Q: The target is an ADP ribosyltransferase domain-containing protein from Methanospirillum hungatei.

Target sequence: MYLHIANIDSSFNKPDSITTERNNHFFGLGIEKAKDIIKDGAYHEPAYRSSSLDLSTAYGFAAKERDESGFCNVFMFQTPPGTKALSLGDGEYEYLMPRGEEYVVGDIFNADRFEYKHTDYGVERVTPLEKVRMILLKRVIR

Starting binder: MKKEINYSILYLEDGKVLIFLSLVDKENPKNVIISKLVLVPAEELNIEEELEKFRKYVEKELR

Structure prediction before any mutation:
Amino acid sequence: MYLHIANIDSSFNKPDSITTERNNHFFGLGIEKAKDIIKDGAYHEPAYRSSSLDLSTAYGFAAKERDESGFCNVFMFQTPPGTKALSLGDGEYEYLMPRGEEYVVGDIFNADRFEYKHTDYGVERVTPLEKVRMILLKRVIR
Amino acid sequence: MKKEINYSILYLEDGKVLIFLSLVDKENPKNVIISKLVLVPAEELNIEEELEKFRKYVEKELR
């Protein structure tokens, strides 16, 4: 769909698509793809990498596949202010990165569980989630 | 404008804790305003202290 691709590409140039803050972007992949990325130490995304600023959203996608040790795989990268990232405007804090992004694998953390909490309503909600492998990526800037 | 601090705490196998903190606009959830990553030993974890540090960091960055 060439028209749709051109429209998406041009949307990254709009002021609303330029970030003003430092953000953590999370996304999940299946175990075979994650193993390849970890083995290669690098990840090339030819398409628009979808990510969420909310870890639990990314975990939901990742948790569809777990390895033999019970770990699903969540990737994270950080963006500085001034990064082109297209907000999808949904309640899941989703962003698209421009197509063709490249990443280098950094630290990998194996977590036994994690918790998600809200603080502004005075209500503490703890969602005890299962094992997650966090793979930190560094964006290759060109 | 209604703002909220969301956070995730990952308890790592090596006895450390990885914390992701975000300030979000509840009325416009696509607008994550500021986020931070913290790595500390589990025995040094004090979530109330980390939240207060984050609130001060936010105030300084948004002044």

All structures and outcomes here are computed predictions, and no affinity is measured.

The first trial makes two swaps, E4D in the binder's first strand and E61Q in its helix. How does it fare?

A: It scores above the start and becomes the current lead. Binder E4 rests against target D120, while the shorter D4 only grazes T119 and D120, perhaps easing repulsion between acids. Position 61 has no steady target contact either way. Binder L10 also gains contact with target V132, and binder N28 and N31 with Y93. Neither swap can be credited alone.

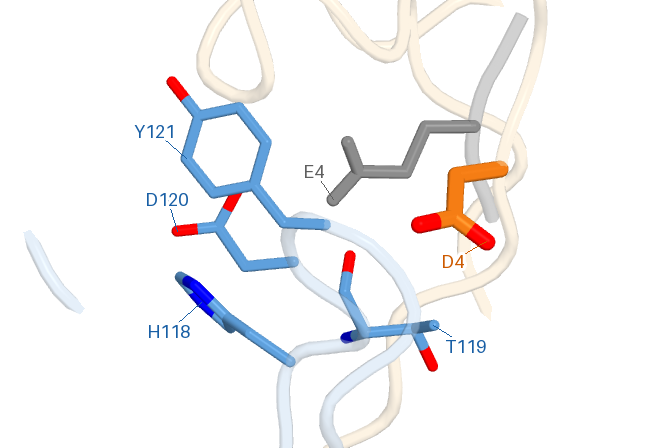
E4D near target T119 and D120, with the old side chain gray, the new one orange and target residues blue. Throughout, dashed lines are the polar contacts of just the one model drawn; the text counts only contacts that most of the models share.

Q: What about I9S, in the same strand?

A: The calculation disfavors it. Both residues make a backbone hydrogen bond with target E115, but binder L10 loses contact with V132. Serine favors strands less than isoleucine does, which may loosen this stretch.

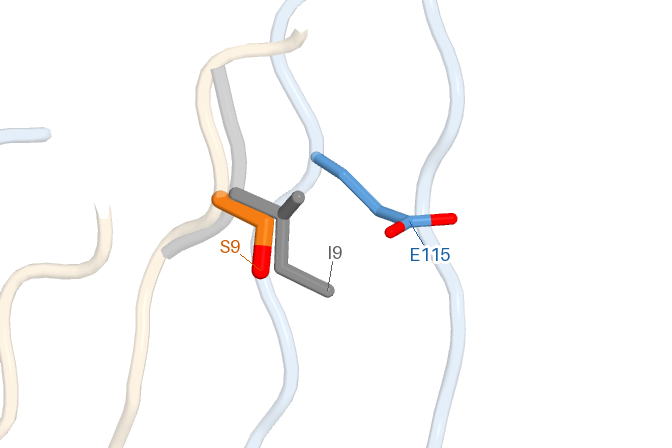
I9S beside target E115.

Q: And D4N?

A: It scores about level with the current lead, which stays. Asparagine hydrogen-bonds to the backbone of target T119, which aspartate only brushes. Trading the charge for that bond brings no evident gain.

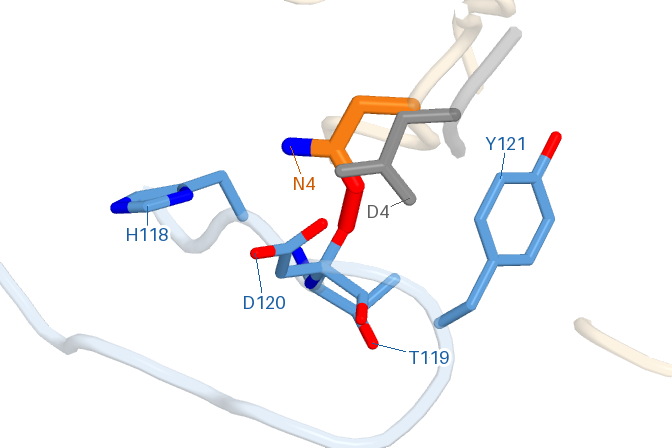
D4N near target T119 and D120.

Q: How does Y7T do together with the loop swap N31E?

A: The pair scores below the current lead. Threonine keeps the backbone bond to target K117 but loses tyrosine's side-chain contact with it and the hydrogen bond to E124. Binder E31 scarcely reaches target Y93, and binder N28 loses that contact too. Either swap could be responsible.

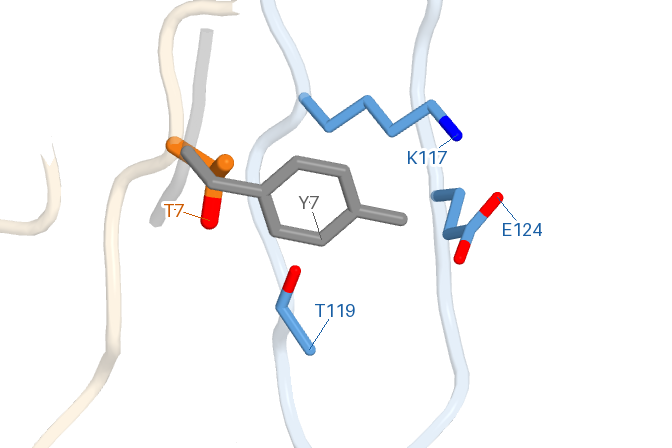
Y7T with target K117, T119 and E124.

Q: What happens with N6D plus L18G, in the first and second strands?

A: That design is far less likely to bind, by the model, which cannot place it reliably. In the current lead, binder N6 lies against target H118 and binder L18 against F109. Glycine removes a hydrophobic side chain and may weaken the strand, while aspartate adds charge. Their effects cannot be separated.

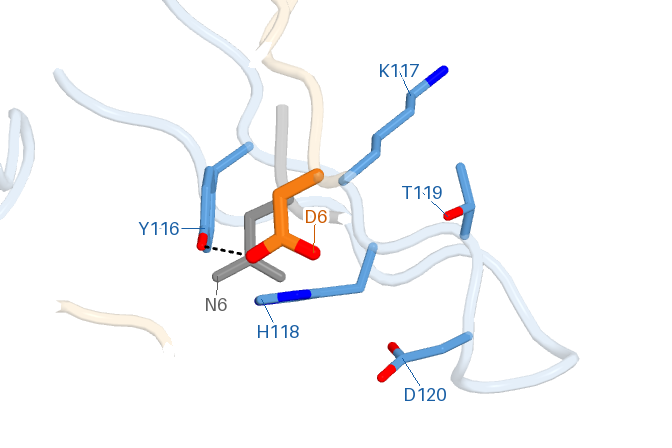
N6D near target K117, H118 and T119.

Q: Suppose I9Y is paired with E13A, in the loop after the first strand.

A: The calculation strongly disfavors it and finds no dependable arrangement for the complex. Binder I9 and E13 make backbone bonds with target E115 and N110, and E13 also touches N110 and D112. The new residues could in principle keep those backbone bonds, so the contacts leave the drop unexplained.

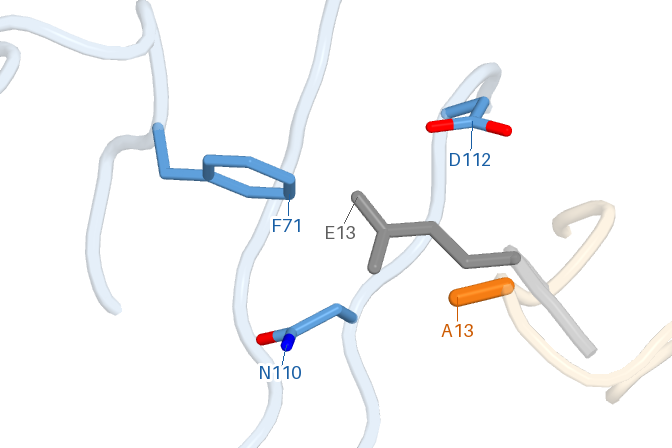
E13A laid onto the earlier design's pose, with target F71, N110 and D112.

Q: What does L10S do in the first strand?

A: It scores far below the current lead, with no trustworthy pose. Binder L10 nestles among target A111, F114, V132 and M134. Small, polar serine probably leaves that hydrophobic patch uncovered.

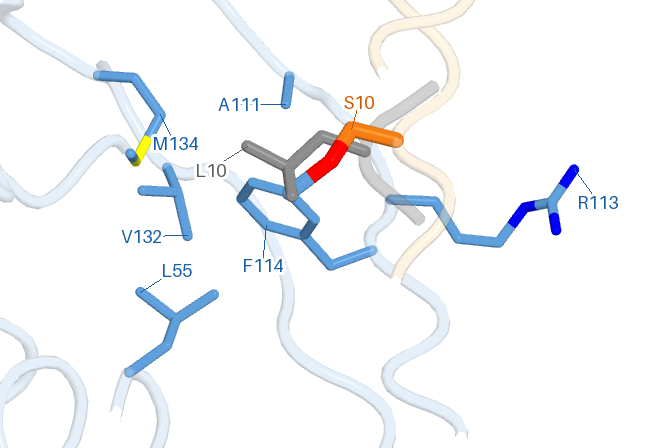
L10S among target A111, F114, V132 and M134.

Q: How about Y7R with L12M, along that strand?

A: The model finds it about as likely to bind, so the current lead stays. Arginine keeps the backbone bond and side-chain contact with target K117. It forms a salt bridge with target E124, possibly offset by its like charge near K117. Methionine covers target F109 and A111 as leucine does.

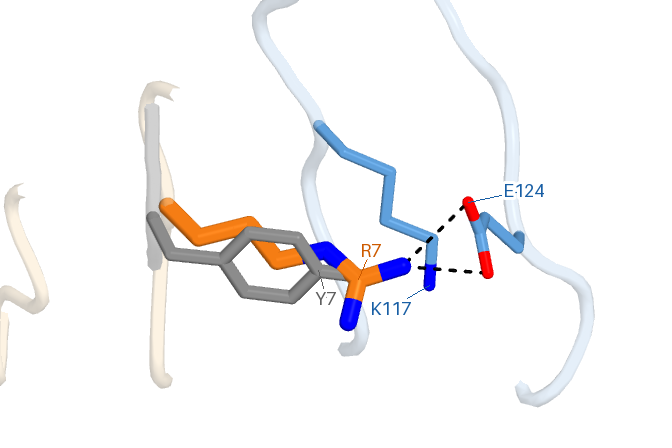
Y7R with target K117 and E124.

Q: What comes of K30R in a loop, with S35L in the third strand?

A: The pair is heavily disfavored by the calculation, and its placement becomes uncertain. Binder K30 touches target D54 and Y93 and forms a salt bridge with E92, while binder S35 hydrogen-bonds to target N24. Arginine keeps the charge but is bulkier, and leucine's side chain cannot make serine's bond. Either could matter.

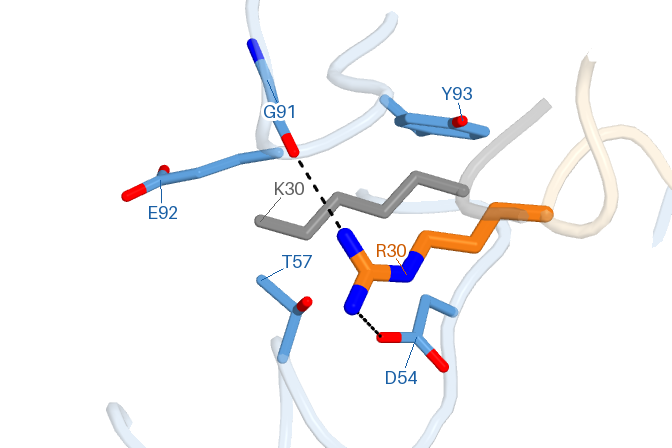
K30R near target D54, E92 and Y93.

Q: And F20Y, in the second strand?

A: This design is more likely to bind, by the model, and becomes the current lead. Binder F20 sits against target F26, L55, M76 and M134. Tyrosine keeps F26 and L55, trades the methionine contacts for N24, and hydrogen-bonds to the backbone of target L53. Binder L37 now meets M76. A ring with a polar tip seems to suit this edge of the hydrophobic patch.

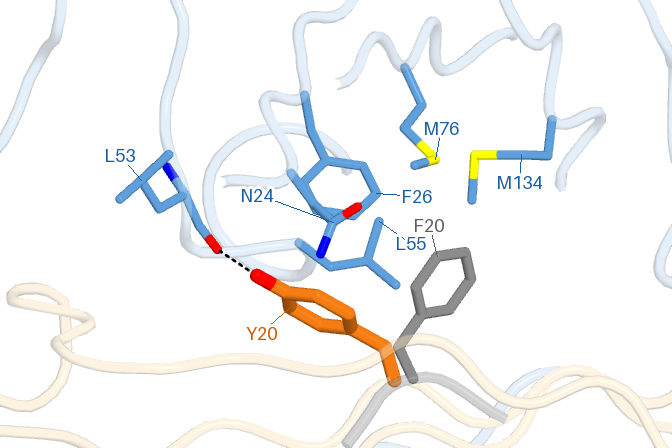
F20Y with target N24, F26, L53, L55, M76 and M134.

Q: What about Y11W in the first strand, with L37E in the third?

A: It scores far above the current lead and replaces it. Like tyrosine, tryptophan makes backbone bonds with target D112 and R113 and lies along R113 and E115. Binder E37 gives up leucine's contact with target M76 for a salt bridge with R22 and hydrogen bonds to N24 and Q78, while binder Y20 regains M76. The new polar network is a plausible cause, but the larger ring may help too, and neither swap is tested alone.

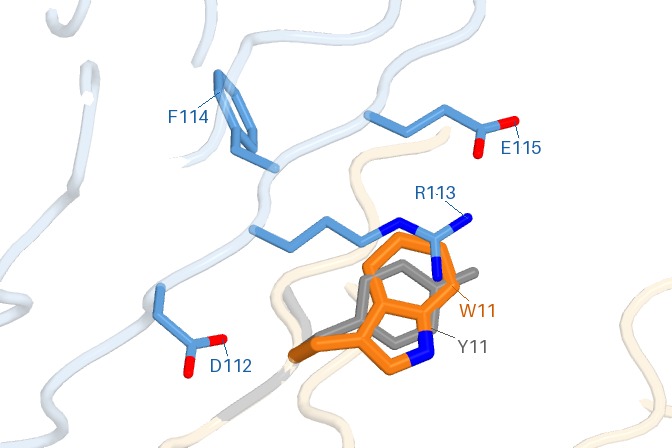
Y11W with target D112, R113 and E115.

Q: How do V32F and I33N fare, where a loop enters the third strand?

A: They score far below the current lead. Binder V32 touches target L53 and D54, whereas phenylalanine finds no lasting partner. Binder N33 meets L53, where I33 only skims E21. The first strand also loses contacts with target T119, K117 and V132, suggesting that the disturbance spreads beyond the loop.

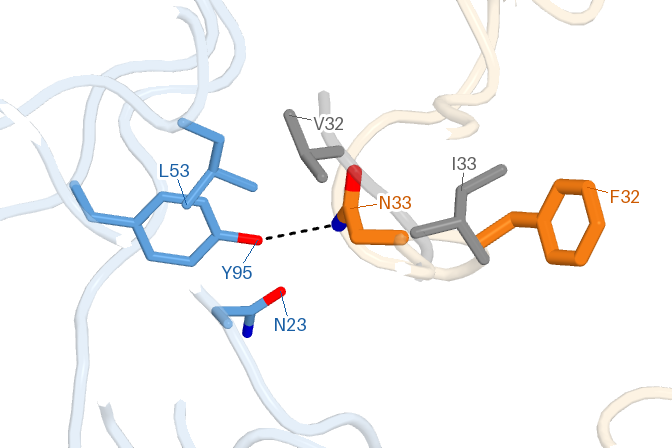
V32F and I33N near target N23, L53 and Y95, with the old binder laid onto the new pose.

Q: And I9V with V32H?

A: By the model, this design is much less likely to bind. Binder V9 retains the backbone bond to target E115. Binder H32 keeps target L53 but loses D54, and binder N6 loses its K117 contact and its bond to the T119 backbone. Larger rings may fit poorly at position 32, though both such variants carry a second swap.

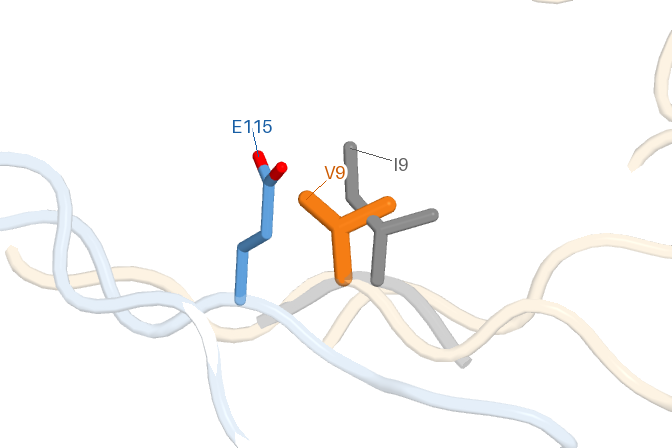
I9V beside target E115.

Q: What follows from N6F with the loop swap N28Q?

A: The calculation strongly disfavors them, and the binder shifts on the target. Binder N6 touches target K117 and H118 and hydrogen-bonds to T119. Phenylalanine lacks those bonds and leans on D54, Y93 and H118 instead. Binder Q28 loses asparagine's contact with Y93. Both losses may contribute.

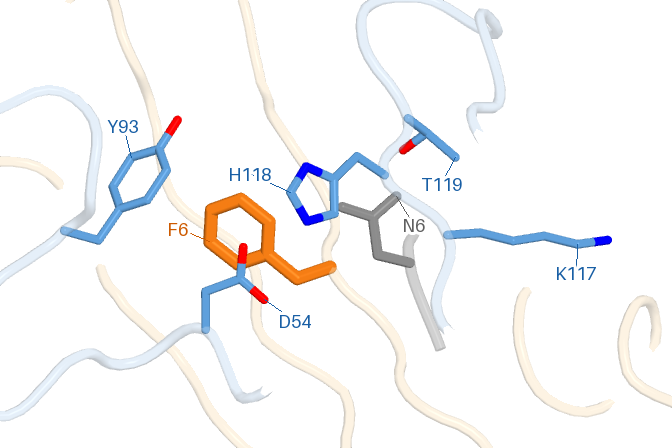
N6F with target D54, Y93, K117, H118 and T119.

Q: What does E13D change?

A: The score is about the same, and the current lead stands. Aspartate keeps the backbone bond to target N110 but loses the side-chain contacts with N110 and the like-charged D112. Binder K30 also loses its salt bridge to target E92. Less repulsion may balance the lost contacts.

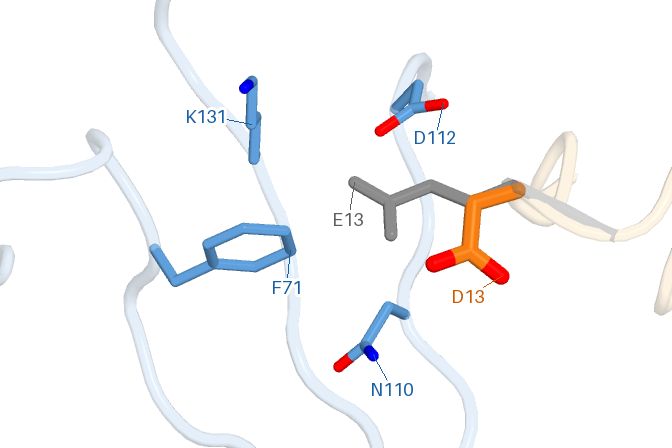
E13D near target N110 and D112.

Q: How about L10F with E13T?

A: It scores far below the current lead. Binder F10 keeps all of leucine's partners and adds target L55, while binder T13 holds N110 but loses D112. Binder Y20 comes away from target M76 and M134. The larger ring may crowd the patch, although E13T could share the blame.

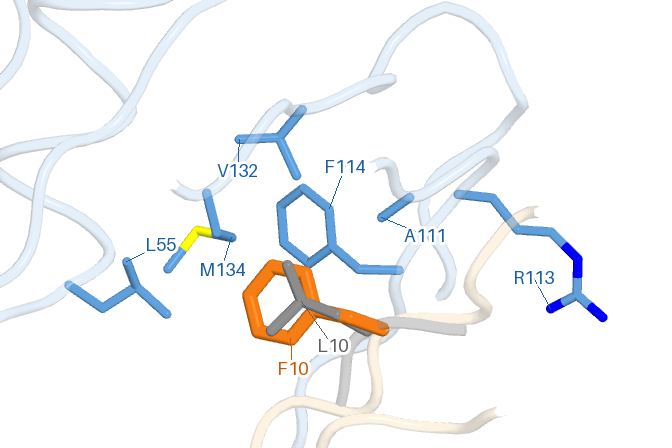
L10F among target L55, A111, F114, V132 and M134.

Q: And L10D?

A: The design is far less likely to bind, by the model, and no convincing complex emerges. Aspartate would bury a charge against target A111, F114, V132 and M134, probably at a high cost in lost hydration.

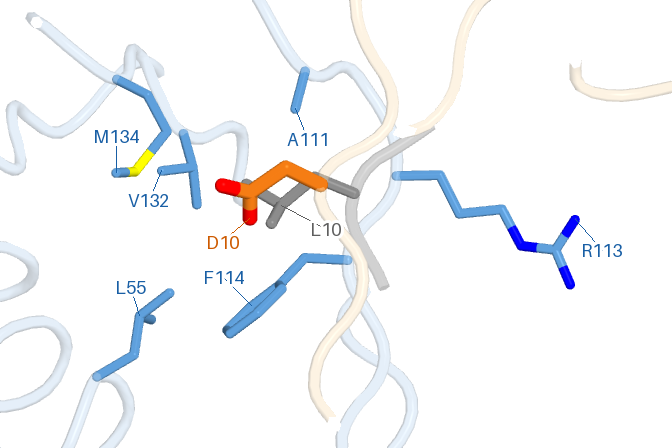
L10D laid onto the earlier design's pose, among target A111, F114, V132 and M134.

Q: Which design is best overall?

A: The one carrying E4D, E61Q, F20Y, Y11W and L37E. It scores far above the start, with a confidently predicted interface.

Final binder: MKKDINYSILWLEDGKVLIYLSLVDKENPKNVIISKEVLVPAEELNIEEELEKFRKYVEKQLR

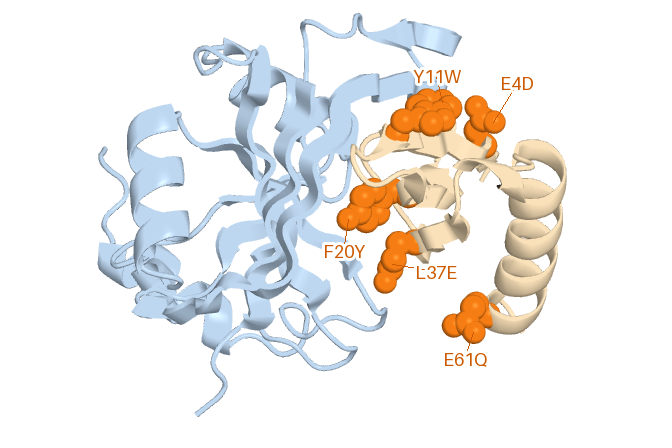
The final complex, with the target pale blue, the binder pale orange and side chains that differ from the start as orange spheres.

Q: What does this target want from a binder?

A: The predictions favor a strand that pairs, backbone to backbone, with the target's stretch from N110 to K117. On the binder, they favor leucine at 10 against the hydrophobic patch, isoleucine over serine at 9, and tyrosine over phenylalanine at 20. Hydrophobic residues at 12 and 18 cover target F109. Tryptophan at 11 and glutamate at 37 are favored as a pair, the ring lying along target R113 and E115 and the acid engaging R22, N24 and Q78.

There is room for asparagine at binder position 4, aspartate at 13, and arginine at 7 together with methionine at 12. The clearest thing to avoid is a small polar or acidic residue at 10. On weaker evidence from paired swaps, the predictions also favor avoiding a ring at 10 or 32, keeping a long side chain at 7, and preserving binder N6, N28, K30, N31 and S35.